How does a protein grip a surface where greasy side chains lie among charged ones? Covering the former is rewarding, but burying the latter without a partner is costly. That is the problem on this mostly strand-built face of a PRC-barrel domain-containing protein from the bacterial candidate phyla.

The target sequence is: MLKSITEIGNSRVIDFDDSRILGKVTNWIINPEQRKISAFLIKPTGLFKTTLAVSTMDVIEYGPKLIIVKNESALVAPQEVVHLPKLIRQRYKVLGNPVVTQANKKLGTVSELLFETIDSTIQRIYVEPNFLGALKQPDLIISADKIIQITPQKIVVQNDDYAWQPTKTTAIAAH

The starting binder, a nanobody, is: DVQLQASGGGSVQAGGSLRLSCVASQNNVILFFAGWYRQVPGSQRERVALILGLHTEYAGSVEGRFTISRDNAKNSIYLQMNNLKPEDSAVYYCRAFDDEFYWGQGTQVTVSS

Predicted structure:
Amino acid sequence: MLKSITEIGNSRVIDFDDSRILGKVTNWIINPEQRKISAFLIKPTGLFKTTLAVSTMDVIEYGPKLIIVKNESALVAPQEVVHLPKLIRQRYKVLGNPVVTQANKKLGTVSELLFETIDSTIQRIYVEPNFLGALKQPDLIISADKIIQITPQKIVVQNDDYAWQPTKTTAIAAH
Amino acid sequence: DVQLQASGGGSVQAGGSLRLSCVASQNNVILFFAGWYRQVPGSQRERVALILGLHTEYAGSVEGRFTISRDNAKNSIYLQMNNLKPEDSAVYYCRAFDDEFYWGQGTQVTVSS
Repeated sequence: MLKSITEIGNSRVIDFDDSRILGKVTNWIINPEQRKISAFLIKPTGLFKTTLAVSTMDVIEYGPKLIIVKNESALVAPQEVVHLPKLIRQRYKVLGNPVVTQANKKLGTVSELLFETIDSTIQRIYVEPNFLGALKQPDLIISADKIIQITPQKIVVQNDDYAWQPTKTTAIAAH
Repeated sequence: DVQLQASGGGSVQAGGSLRLSCVASQNNVILFFAGWYRQVPGSQRERVALILGLHTEYAGSVEGRFTISRDNAKNSIYLQMNNLKPEDSAVYYCRAFDDEFYWGQGTQVTVSS
């Protein structure tokens, strides 16, 4: 199933065993080499709590504005998730980043990201054009197989004729 | 805020059936994560049935006798209780998540020998 990262980014984390709210998603961490969401950063319920992490491998279900884990042990210090501290320092934001072609043509900025819940792989990005005029064009929808590189500063995609599309669903069908 | 309205409790003889209903007051509520709990005096509320997306879970004491279901068009969840036993007598509460957890008011179920 495909999920929106902006929806999940506003989610509660709930344990399945006790049906308790454990915390709130505050960020997500991308592995650019694997093209996956590696973990969510969580502010635990309570005052003055330090940020914890949930590996995407420990998520049992994604719902509307919620993430389900089996129990509290799924929330760990970020240092306990392999490679996560490095990924955090590298600051792969993806949302809001510029998207350019290999020929350095600017397409816009990332407005949304969809990922597959089964394997956490990035499937699509939505790109809002950088047009500042009176007319706003709809977002481009770019399949992850068109992504050449994810860097902290920009997303590089294949050279292609990314034509304006009337809807996000129609743009996917045109590729 | 979500308001949950539970109904369908009553008195039945052992072996009988009841169907509990719980209706959410807001039309845009998605009852993705919801459940039924019961409480006898002097005890904590115990989870009897849970619905989570397409998954259901039951307490061992009710498995095979109780069925939880959801009707999104009616913003409702249900608990079909079959082959009722005196030990099923309790106040039953529905509980649902919509950004926070909310409780319905209780509905009394009384099963006589």

Nothing here is tested in an assay: the structures and all effects on binding are a model's predictions. Residues are numbered sequentially along each chain, not by an antibody scheme. Each variant is built on and compared with the reference, the best design so far.

What does F33D do in the binder's CDR1? The predicted effect is strongly negative. F33 rests against the target's I14, S19 and I68, whereas the aspartate variant finds no reliable placement. A small charged group is probably a poor cover for isoleucines.

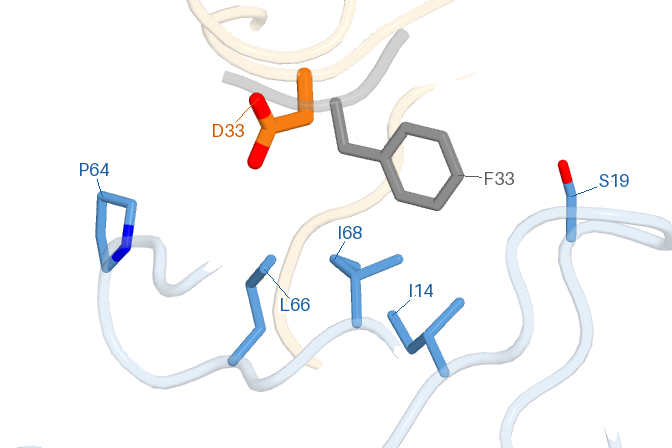
F33D laid onto the earlier pose near I14, S19 and I68, with the old side chain gray, the new one orange and target residues blue. Dashes in these pictures mark polar contacts in a single prediction; only those that persist from model to model count as bonds in the text.

How do D99P and E100F fare in CDR3? Together they are predicted to impair binding severely. The backbone of D99 hydrogen-bonds to the target's R12, and E100 forms a salt bridge with it. Proline and phenylalanine remove the acids facing that arginine, a plausible reason why the model cannot settle on a complex.

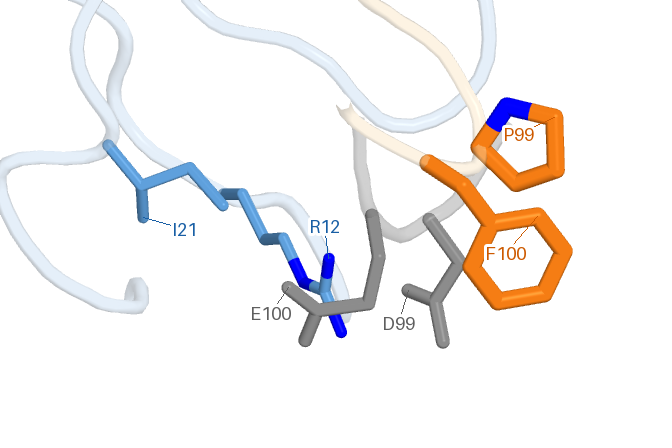
D99P and E100F with the target's R12 and I21.

Does L52I, a swap of isomers in CDR2, matter? It is predicted to improve binding and becomes the reference. Both side chains lie against the target's F16 and I68, so the contacts alone do not explain the gain.

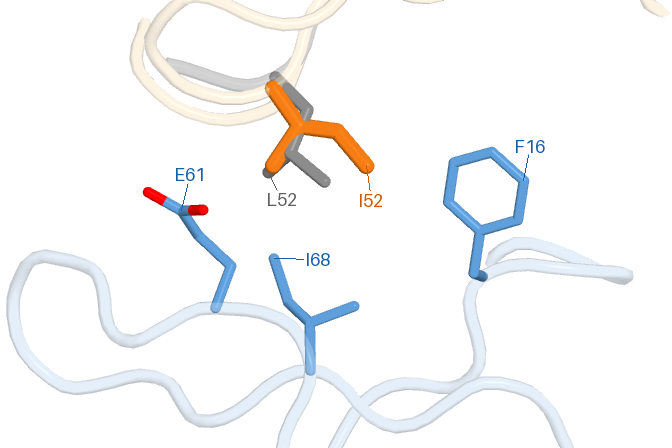
L52I with the target's F16, E61 and I68.

What about F32R in CDR1 with F101T in CDR3? This variant is far inferior by the score. F32 covers the target's E61, G63, P64 and L66, and F101 covers I14, S19, R20 and I21. With both rings replaced by polar groups, no convincing arrangement emerges, though the blame cannot be divided.

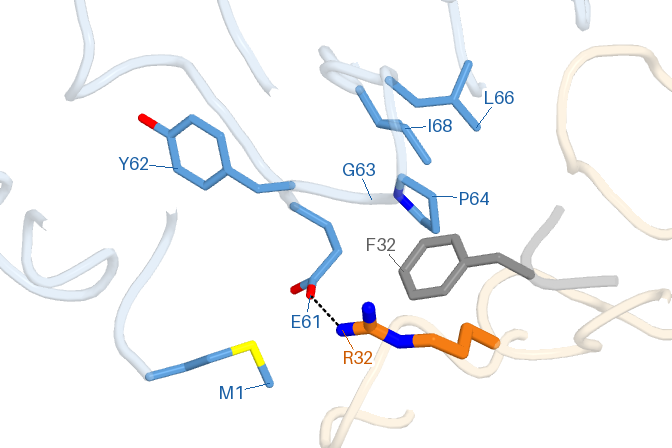
F32R with the target's E61, G63, P64 and L66.

Suppose L50V shortens a CDR2 side chain while F97W enlarges one in CDR3? The pair is predicted to bind much worse. W97 keeps the phenylalanine's target partners, R12, I14, I21 and L66, but V50 leaves F16 and only grazes S19. The binder's E57 also comes near the target's D17, where like charges may repel. Either change could be responsible.

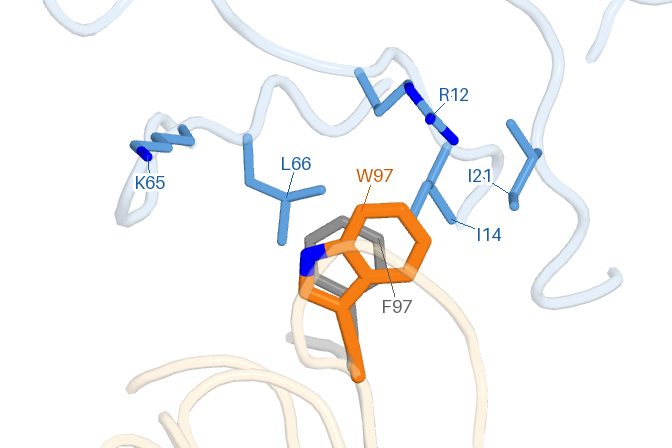
F97W with the target's R12, I14, I21 and L66.

How does CDR3 respond to F97L with D99N? The predicted effect is negative. Leucine still reaches the target's I14 and L66 but misses R12 and I21. D99, which forms a salt bridge with R12 in this reference, gives way to an asparagine with only a backbone hydrogen bond, and E100 loses its bridge too. Both packing and charge pairing appear to suffer.

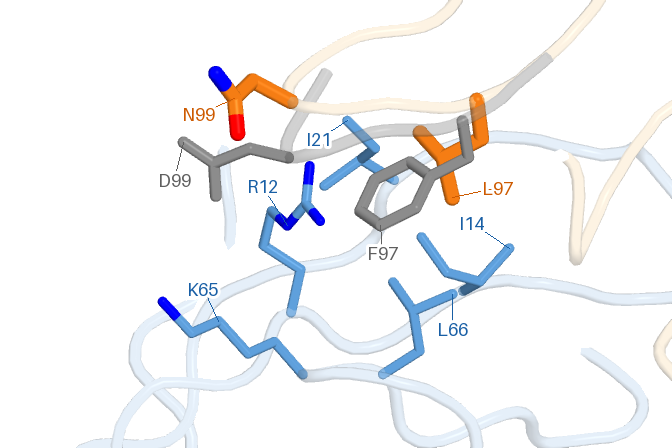
F97L and D99N with the target's R12, I14, I21 and L66.

What follows from F32Y with I52G? Predicted binding is about the same, so the reference stays. Glycine gives up most of the packing on the target's F16 and I68. However, Y32 reaches I68 and hydrogen-bonds to E61 and the Y62 backbone, while the binder's G53 and L54 backbones bond to E61. These gains may offset the lost side chain.

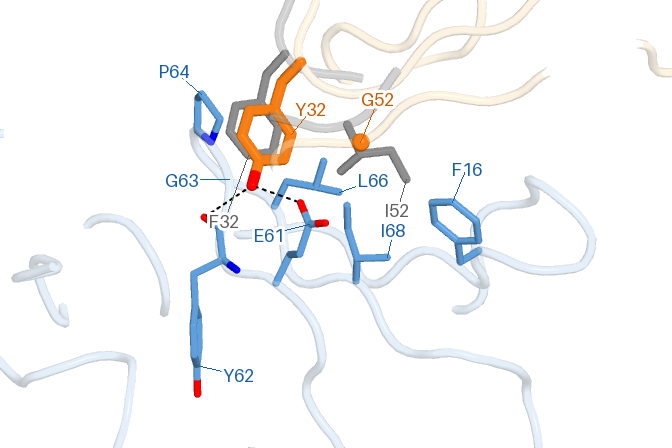
F32Y and I52G with the target's F16, E61, Y62 and I68.

And tyrosines in CDR2 and CDR3, through H55Y and R95Y? The predicted effect is neutral, and neither is kept. H55 only brushes the target's E61, while Y55 lies against F16. R95 hydrogen-bonds to the backbone of the target's S19, and Y95 both bonds to and packs against that serine. Added contacts need not add up to an advantage.

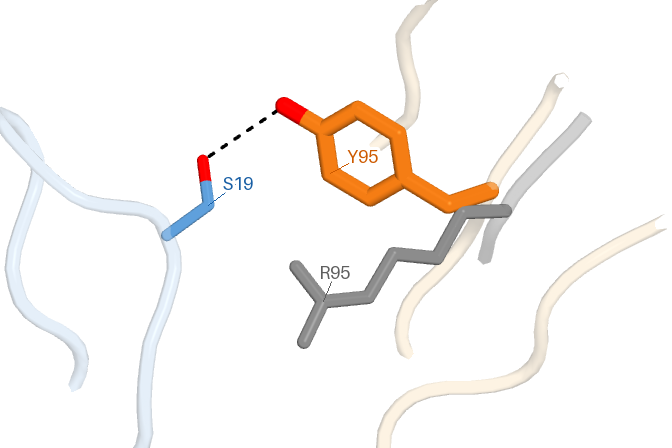
R95Y with the target's S19.

What does F32Y do by itself? It is level with the reference by the score and is not retained. The ring stays on the target's E61, G63 and P64, gaining a hydrogen bond to E61 but leaving L66, apparently an even trade.

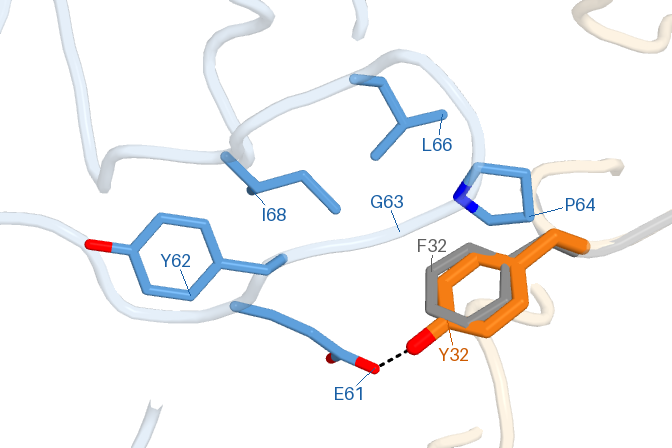
F32Y with the target's E61, G63, P64 and L66.

How does CDR1 take I30A with F32M? The combination is predicted to impair binding greatly. Alanine scarcely reaches the target's P64, which I30 packs against, and methionine keeps E61, G63 and P64 but loses L66. Since tyrosine loses L66 without harm, the likelier causes are the missing ring, the thinner cover on P64, or both.

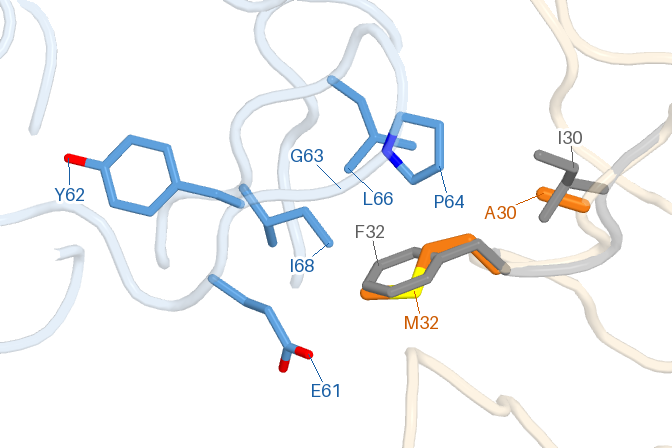
F32M and I30A with the target's E61, G63, P64 and L66.

What happens with F97L alone? It is predicted to bind worse. Leucine holds the target's I14, I21 and L66 but not R12, and the binder's E100 again loses its salt bridge, although D98 gains a backbone bond to R12. The phenyl ring may help position that arginine for its acidic partner.

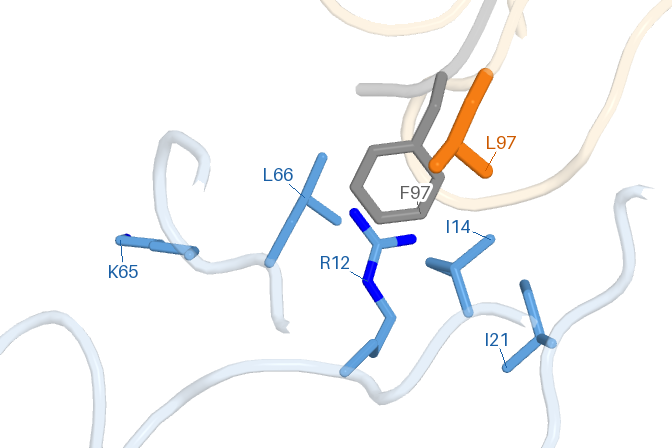
F97L with the target's R12, I14, I21 and L66.

Where do F33E and D99M lead? Their predicted effect is sharply negative, with no dependable docking. Glutamate puts a charge where F33 meets the target's I14 and I68, and methionine cannot form D99's salt bridge with R12. The result echoes F33D, but both changes may contribute.

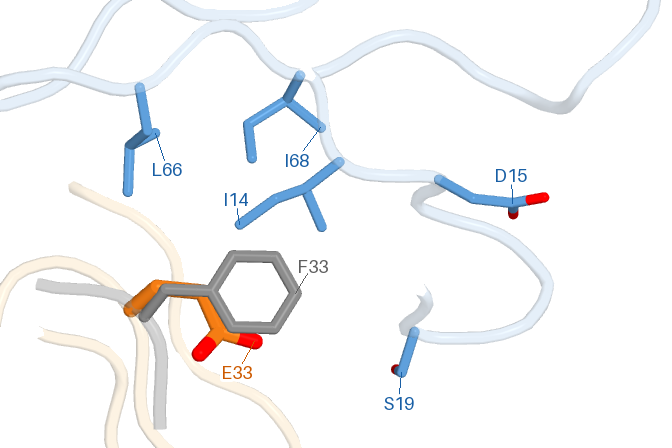
F33E with the target's I14, S19 and I68.

What if the only change is F101R? The variant is predicted to bind far worse. F101 lies across the target's I14, S19, R20 and I21, and with arginine the model loses confidence in the complex. A positive charge probably suits neither the isoleucines nor the neighboring R20.

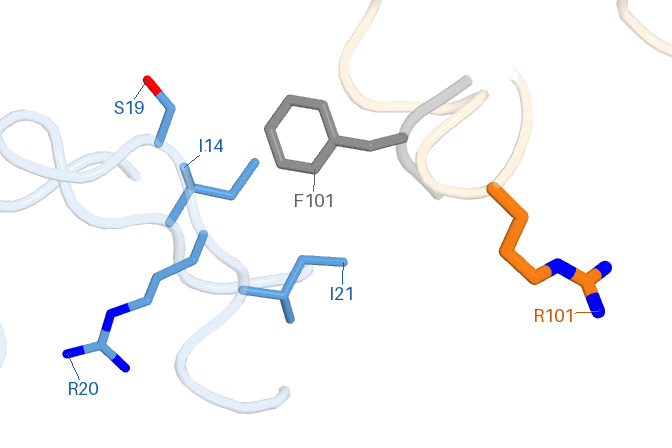
F101R laid onto the earlier pose near the target's I14, S19, R20 and I21.

How do G53P in CDR2 and R95K in CDR3 play out? The variant is superior by the score and becomes the reference. K95 preserves the hydrogen bond to the backbone of the target's S19, and P53 lightly touches E61, Y62, G63 and I68, where glycine has no lasting contact. The binder's I52 and L54 now engage E61 and its framework Y37 bonds to S19, while I30 leaves P64 and F32 leaves E61 and G63. Proline may stiffen CDR2 in a useful shape, but neither change is tested alone.

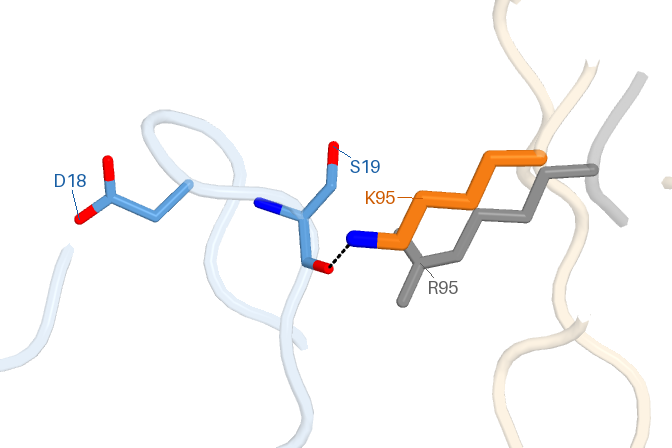
R95K with the target's D18 and S19.

What does F101L do to this new reference? Predicted binding hardly changes, and phenylalanine stays. Leucine retains the target's R20 and I21 while giving up I14 and S19. Set beside F101R, this suggests that being nonpolar matters more here than being aromatic.

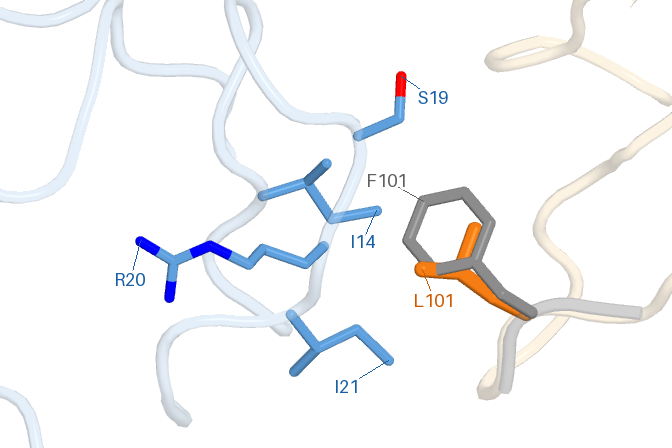
F101L with the target's I14, S19, R20 and I21.

How about H55S in CDR2? It is predicted to impair binding heavily. H55 now packs against the target's E61 and hydrogen-bonds to it through backbone and side chain, whereas serine makes no lasting contact. The binder shifts, its F33 sliding from the target's I14 and S19 toward G63, P64 and L66, which suggests that the hold on E61 helps keep it in register.

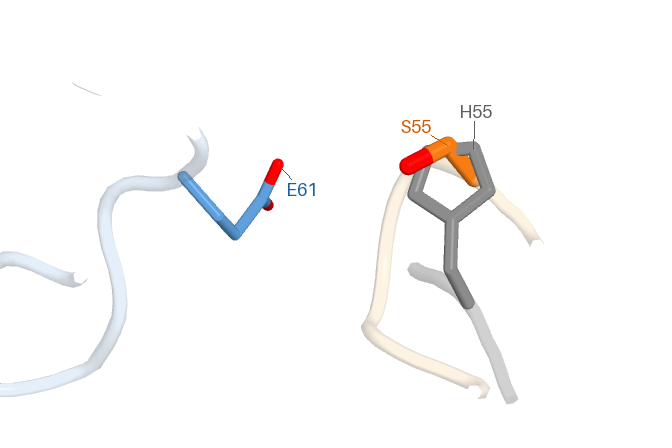
H55S with the target's E61.

What comes of F32R without a partner change? It is far inferior by the score. Arginine touches the target's P64 just as phenylalanine does, yet the binder's F33 again moves off I14 and S19, and Y37 loses its bond to S19. The ring at 32 may be supporting its neighbor's placement.

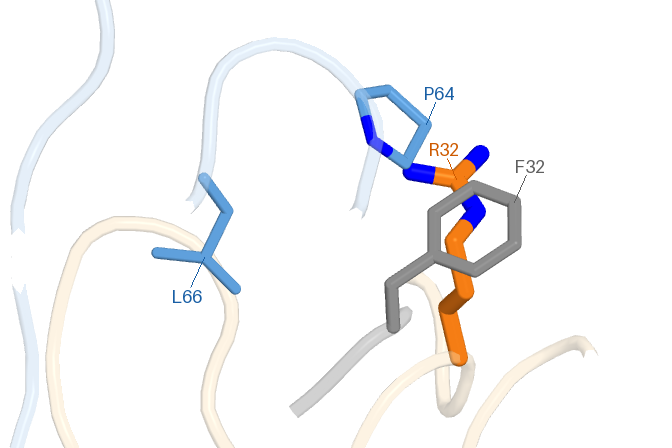
F32R with the target's P64 and L66.

What if H55S comes with D98Y in CDR3? The pair is predicted to bind better and becomes the reference. This time S55 hydrogen-bonds to the target's E61 through both backbone and side chain, and the binder's K95 gains packing on S19. Neither D98 nor Y98 makes steady contact with the target, so the reversal from H55S alone is presumably indirect, and the contacts do not reveal how.

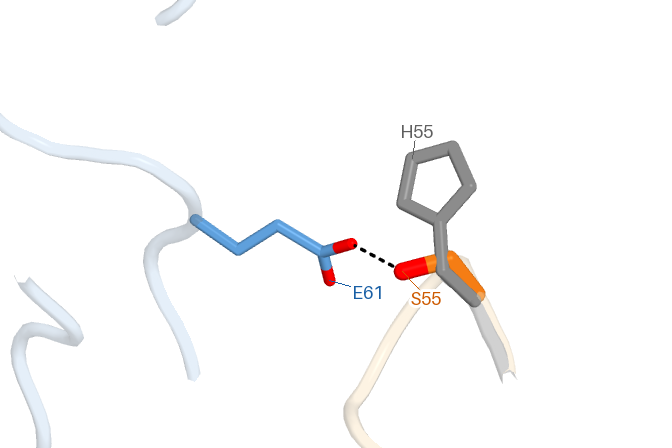
H55S with the target's E61.

The best design overall carries L52I, G53P, H55S, R95K and D98Y. It is predicted to bind far better than the starting nanobody, with a confidently modelled interface.

Its sequence is: DVQLQASGGGSVQAGGSLRLSCVASQNNVILFFAGWYRQVPGSQRERVALIIPLSTEYAGSVEGRFTISRDNAKNSIYLQMNNLKPEDSAVYYCKAFYDEFYWGQGTQVTVSS

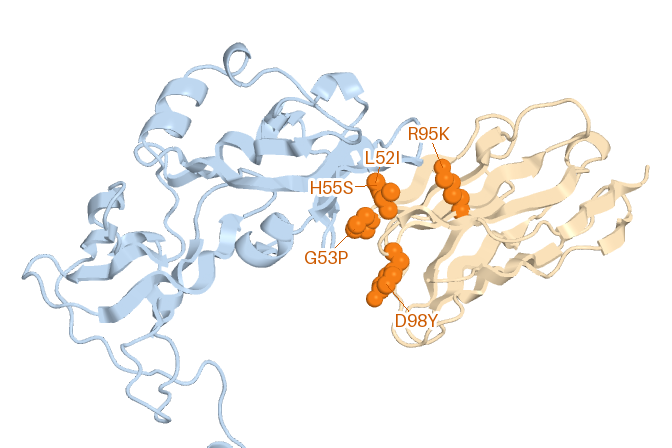
The whole final complex, with the target pale blue, the binder pale orange and side chains that differ from the start as orange spheres.

What, then, does this target want? The predictions favor nonpolar cover for its I14, I21, L66 and I68, supplied by the binder's F33, F97 and F101. Phenylalanine beats leucine at 97, while either serves at 101. They also favor an aromatic ring at 32 against the target's P64, and keeping L50 and I52 against F16, though 52 can be glycine when 32 is tyrosine.

Around that core, the preferred designs match the target's polar groups: acids at binder positions 99 and 100 face R12, Y37, R47 and K95 hydrogen-bond to S19, and L54 and S55 bond to E61. The predictions argue against an acid at 33, arginine at 32 or 101, stripping the acids that face R12, and serine at 55 without the accompanying Y98.